Fitting a nanobody to the helices of a TetR family protein

How can a binder cover an oily surface that is bordered by charges? On this target, the C-terminal domain of a Streptomyces TetR family transcriptional regulator, helices present nonpolar side chains alongside acidic ones. Covering the first kind is generally favorable, but covering the second strips away water that the binder must replace with polar partners.

The target sequence: MPSRQACAGETELRPAVGKSFHAFWDGVQASPGEQLAGYELVHYALRQAGMEKLARRQYRHYLDVHEDLVTDIAEQTGVRWTVPGPVLARCLNSVLDGLTMCWLIDRDTESNRAVLDLTGRHLETLAVSRADVLSA

The starting nanobody, numbered sequentially rather than by an antibody scheme: DVQLVESGGGVVQPGGSLRLSCVASGYLSSFPVLGWYRQAPGKEREKVAHIWVVGIIKYADSAKGRFTISRDESKNTVYLQMNSLRPEDTAAYYCRAISFSLFPDYWGQGTLVTVSS

A model of the two together, with the target as the first chain:
Amino acid sequence: MPSRQACAGETELRPAVGKSFHAFWDGVQASPGEQLAGYELVHYALRQAGMEKLARRQYRHYLDVHEDLVTDIAEQTGVRWTVPGPVLARCLNSVLDGLTMCWLIDRDTESNRAVLDLTGRHLETLAVSRADVLSA
Amino acid sequence: DVQLVESGGGVVQPGGSLRLSCVASGYLSSFPVLGWYRQAPGKEREKVAHIWVVGIIKYADSAKGRFTISRDESKNTVYLQMNSLRPEDTAAYYCRAISFSLFPDYWGQGTLVTVSS
Repeated sequence: MPSRQACAGETELRPAVGKSFHAFWDGVQASPGEQLAGYELVHYALRQAGMEKLARRQYRHYLDVHEDLVTDIAEQTGVRWTVPGPVLARCLNSVLDGLTMCWLIDRDTESNRAVLDLTGRHLETLAVSRADVLSA
Repeated sequence: DVQLVESGGGVVQPGGSLRLSCVASGYLSSFPVLGWYRQAPGKEREKVAHIWVVGIIKYADSAKGRFTISRDESKNTVYLQMNSLRPEDTAAYYCRAISFSLFPDYWGQGTLVTVSS
């Protein structure tokens, strides 16, 4: 009866985040033209009177996806986030958008991997075990 | 662009089983969430199940214990195994791929499941 497996949620947080970042990064690398086109469309919408609603709708969707991800990861890994889900979602969206733009400009894959690793370590500091919270 | 093509729908008796497939023409691993949704006549579309790229799976209450979602990266395919089907499972079933980025979500065209005696 391995006691370490009882805390699978805590030991799985970092791998779950890492695998999610891998999927993001694979998508960016596989379709840089589509990434660039997406930003062009948002920038165009922001400059055209009456099209700000389109930009807001797309961005809200991104925030919802990231918020759903962090919620689901917390449930499956047995953690609670110490910051509100919407704040965490905006943080992730901002980092991933920034990494995408940087890479589209300089193709520096190594720096982006380092930032993803840094972000994953930062996320760990924002989580506490649900078992610890309940016992407190 | 990514295209999602569902298959495996049909007519089945109550208590029967069906296996839905959704084949993607793009990089399936690029989508953090893959899912199945359904829409019965006159009702709103509802989530049935989803699977994260990391393997985390969630089911709607109506699907728990009867349906199983899985993915096969080598075939760019996501599956929904539906067992112990009931008449209330009658609906159009849609595959959905959700992106982390500014790109829009992708939906399949749907496959019809009818459960009747």

All structures and effects described here are model predictions, untested in the lab.

Each mutant was compared with the baseline, the best design up to that point. Mutations always refer to the nanobody.

The first mutant was F103N, in CDR3, where phenylalanine lay against target E34 and made a backbone hydrogen bond to Y62. Predicted binding was about unchanged, and the baseline stayed. Asparagine lost the packing but kept the bond, suggesting that the ring added little in this pose.

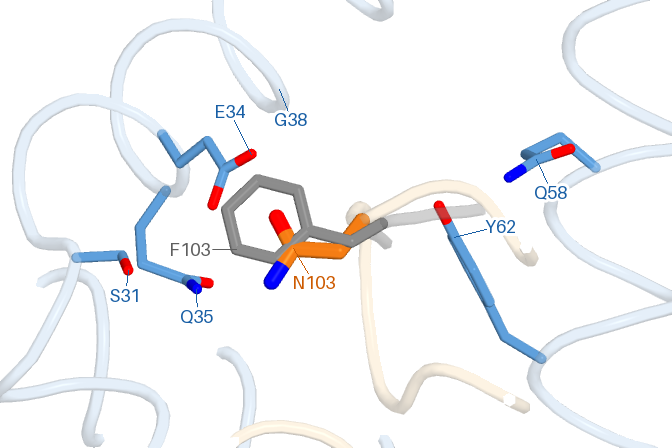
F103N near target E34 and Y62, with the old side chain gray, the new one orange and target residues blue. In every panel, a dashed line is a polar contact in that particular model; the description keeps to bonds found in a majority of the models.

S101D replaced a serine whose backbone bonded to target Y62. It was predicted to weaken binding and was dropped. No reliable pose emerged, so repulsion from nearby target E34 is only a possible explanation.

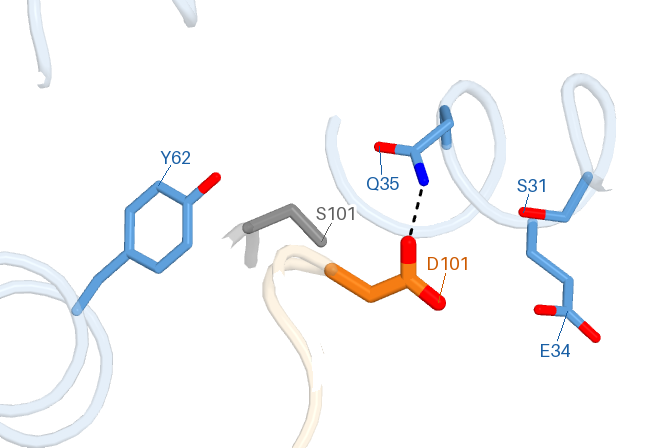
S101D with target S31, E34, Q35 and Y62.

P104R changed a CDR3 proline that only grazed target Q58. This mutant was a better predicted binder and became the baseline. Arginine formed a salt bridge with target E34, and binder S101 gained a hydrogen bond to Q35. Pairing the acid probably outweighed the contacts that binder L102 lost with Y39, V42 and Y62.

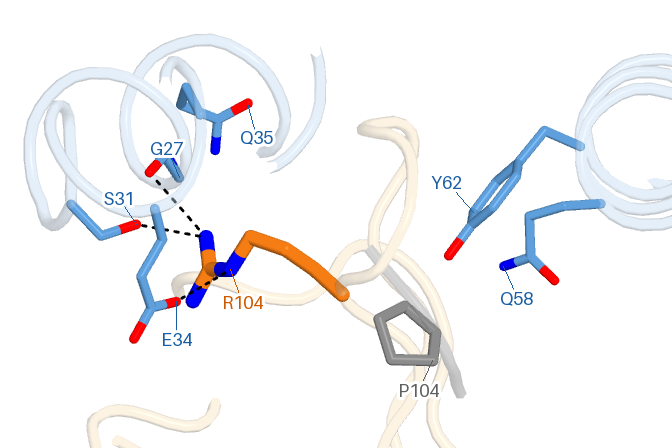
P104R with target E34, Q35, Q58 and Y62.

R96Q altered an arginine at the base of CDR3 that brushed target H61. It left predicted binding much the same and was not kept. Glutamine found no lasting contact, consistent with a peripheral position.

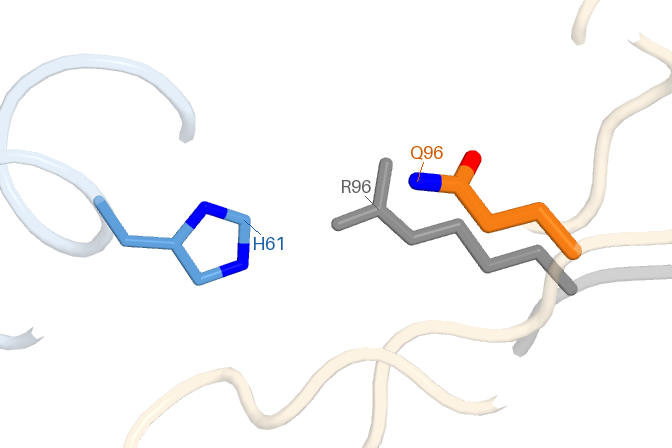
R96Q beside target H61.

Next came F103E, with the phenylalanine now resting on target Q58. It was predicted to diminish binding sharply and was discarded. The complex could not be modelled with confidence. Since neutral asparagine had been tolerated earlier, negative charge near target E34 is a plausible cause.

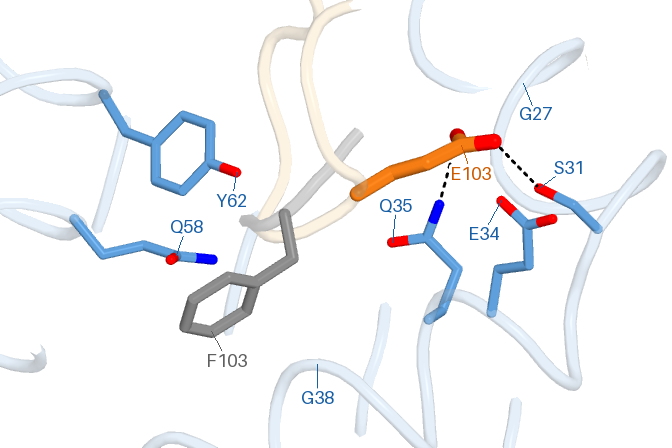
F103E with target E34, Q35, Q58 and Y62.

I56V+F103S shortened both that phenylalanine and a CDR2 isoleucine lying across target D72, I73 and Q76. The pair made a poorer predicted binder and was set aside. Valine lost I73 while adding a backbone bond to Q76, and serine hydrogen-bonded to Q35 and, through its backbone, Y62. The new bonds may not have repaid the lost packing, but neither mutation can be blamed alone.

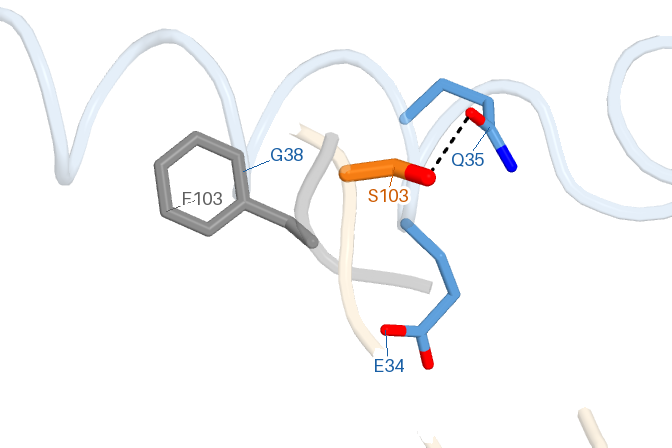
F103S near target E34, Q35 and G38, with the old binder superimposed on the new pose.

D105N removed the charge from a CDR3 aspartate in light contact with target H61. The change was predicted to weaken binding, so aspartate stayed. Asparagine touched H61 just as lightly, and the contacts offer no clear explanation.

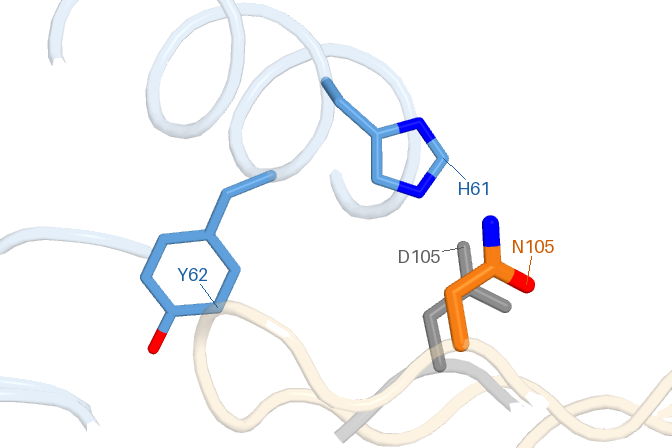
D105N beside target H61 and Y62.

F100K put lysine in place of a CDR3 ring that sat against target F24, V65, H66 and L69. Predicted binding held roughly steady, and the baseline was retained. The pose shifted, with lysine lying on target G27 and binder P32 and W52 moving onto F24, which perhaps made up for the missing ring.

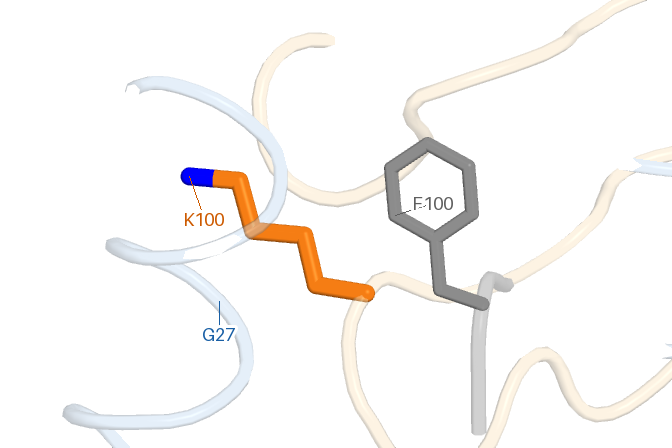
F100K beside target G27, with the old binder superimposed on the new pose.

V54I+K58R changed two CDR2 residues: a valine touching target A16, K19 and S20, and a lysine salt-bridged to D72 and E75. Together they were predicted to strengthen binding greatly, and both were carried forward. Isoleucine covered K19 and S20, while arginine bridged D68 and D72 and bonded to the D68 backbone. Arginine's broad, charged tip suits acids one helical turn apart, although the gain belongs to the two mutations jointly.

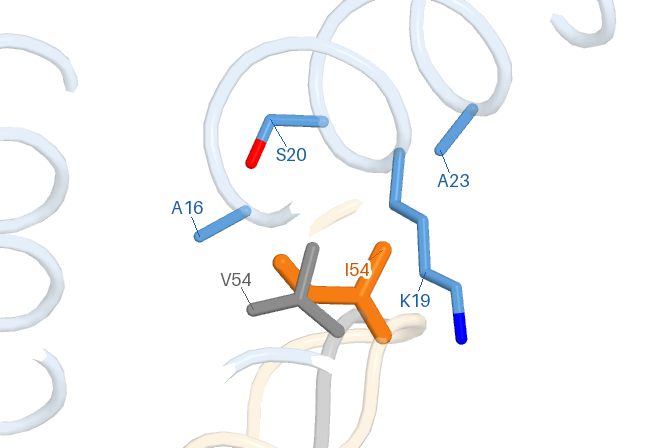
V54I with target A16, K19, S20 and A23.

V33P, in CDR1, replaced a valine at the fringe of target V65. The result was a poorer predicted binder, which was not kept. Proline still only skimmed V65, but binder R58 lost its bond to the D68 backbone. Proline's restricted geometry may have disturbed the neighboring structure.

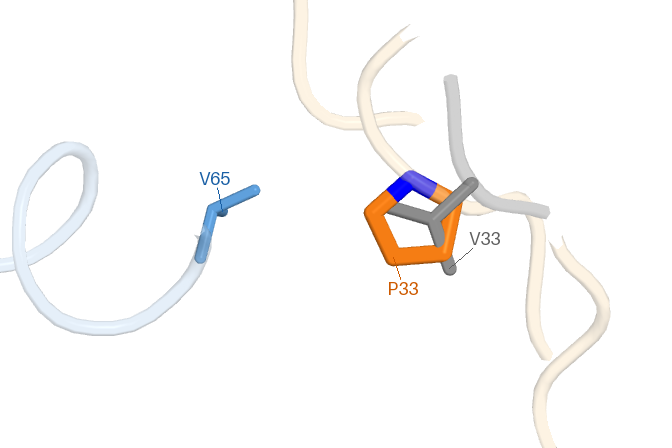
V33P beside target V65.

I56N put a polar side chain where isoleucine spanned target D72, I73 and Q76. This was predicted to weaken binding severely and was rejected. Asparagine hydrogen-bonded to Q76 but gave up D72 and I73, and binder R104 lost its salt bridge with E34. Both replacements tried here uncovered I73, suggesting that this position needs nonpolar reach.

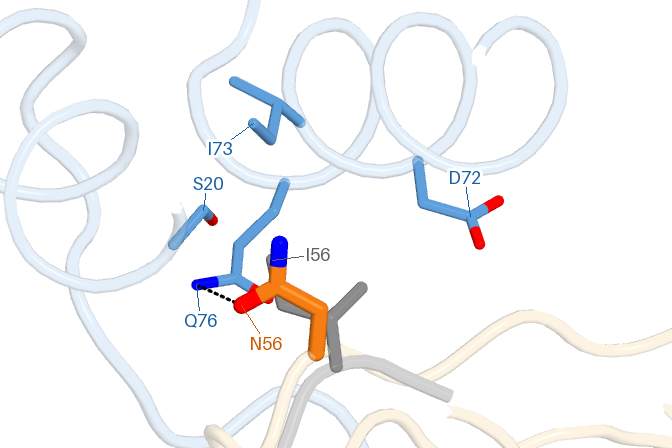
I56N with target D72, I73 and Q76.

P32L changed a CDR1 proline with no persistent target contact. The model predicted it to boost binding, making this the new baseline. Leucine itself only grazed target V65, but the pose moved: binder F100 gained A23 and G27, S101 bonded to E34, and F103 left V42 and Q58. The benefit was probably indirect, perhaps from freeing the loop's backbone.

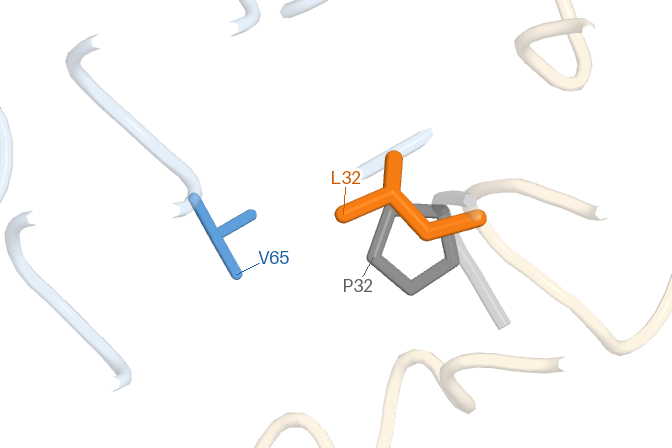
P32L beside target V65.

R58M replaced the arginine that held target D68 and D72. It was predicted to diminish binding, and arginine remained. Methionine lay against D72 and E75 but could form neither the salt bridges nor the bond to the D68 backbone, which points to polar pairing as this position's job.

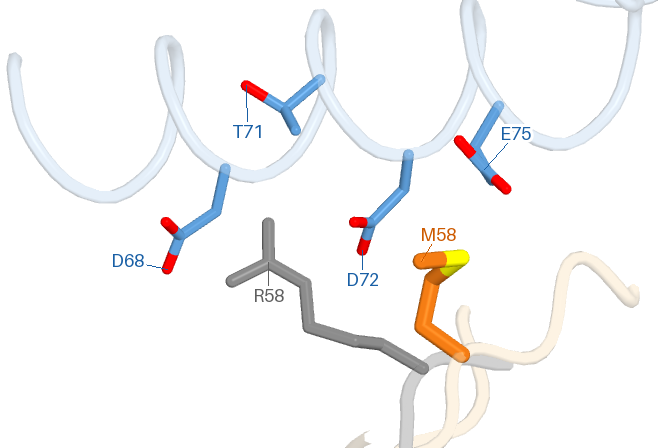
R58M with target D68, T71, D72 and E75.

F100K was then tried on the current baseline, where the ring touched target A23, F24 and G27. This time it was predicted to strengthen binding and was adopted. Lysine kept A23 and G27 and formed a salt bridge with D26, though binder S101 lost its hold on E34. The earlier lysine had made no such bridge, so the changed pose likely explains the difference.

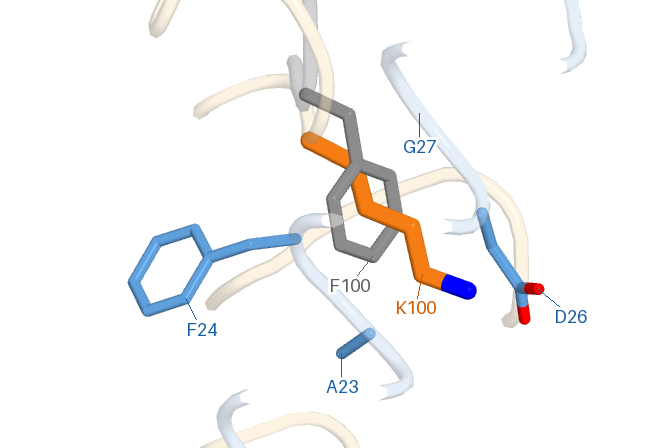
F100K with target A23, F24, D26 and G27.

L32Q replaced a leucine that had by now settled on target F24. Predicted binding was essentially level, and leucine stayed. Glutamine made only glancing contact with S20, A23 and F24, suggesting that removing proline mattered more than adding a greasy side chain.

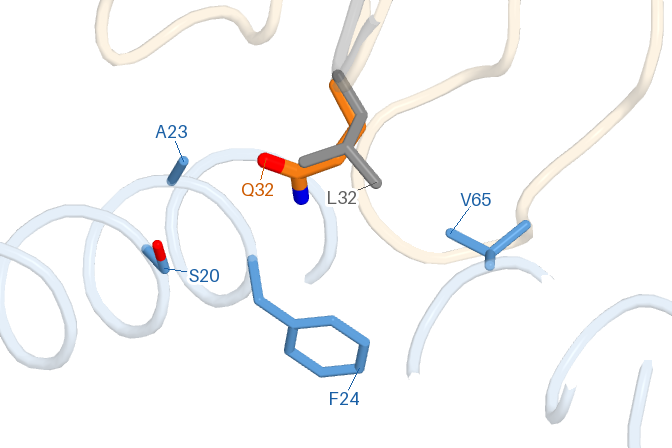
L32Q with target S20, A23, F24 and V65.

The best design overall was P32L+V54I+K58R+F100K+P104R, a far better predicted binder than the start, with a confidently modelled interface.

Its sequence: DVQLVESGGGVVQPGGSLRLSCVASGYLSSFLVLGWYRQAPGKEREKVAHIWVIGIIRYADSAKGRFTISRDESKNTVYLQMNSLRPEDTAAYYCRAISKSLFRDYWGQGTLVTVSS

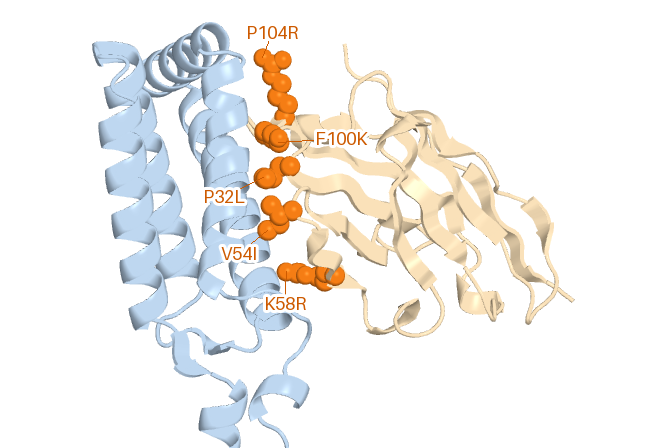
The final complex, with the target pale blue, the binder pale orange and side chains that differ from the start as orange spheres.

For this target, the predictions favor nonpolar cover on the helices and positive charge at the acids. In the final model, binder W52 covered target V65 and L69, I54 lay on K19 and S20, I56 reached I73, and F103 sat against F24, Y62, V65 and H66. Of these, position 56 gave the clearest evidence for needing a sizable hydrophobic side chain, while W52 was never varied.

Among the charges, the models favor arginine at binder position 58 for target D68 and D72, supported by binder K47 and H50, and lysine at 100 when the pose lets it reach D26. Arginine also helped at 104, though its bridge to E34 was not among the final contacts. The predictions argue against acids at binder positions 101 and 103, proline at 32 or 33, a small polar residue at 56, and neutral replacements for R58 or D105.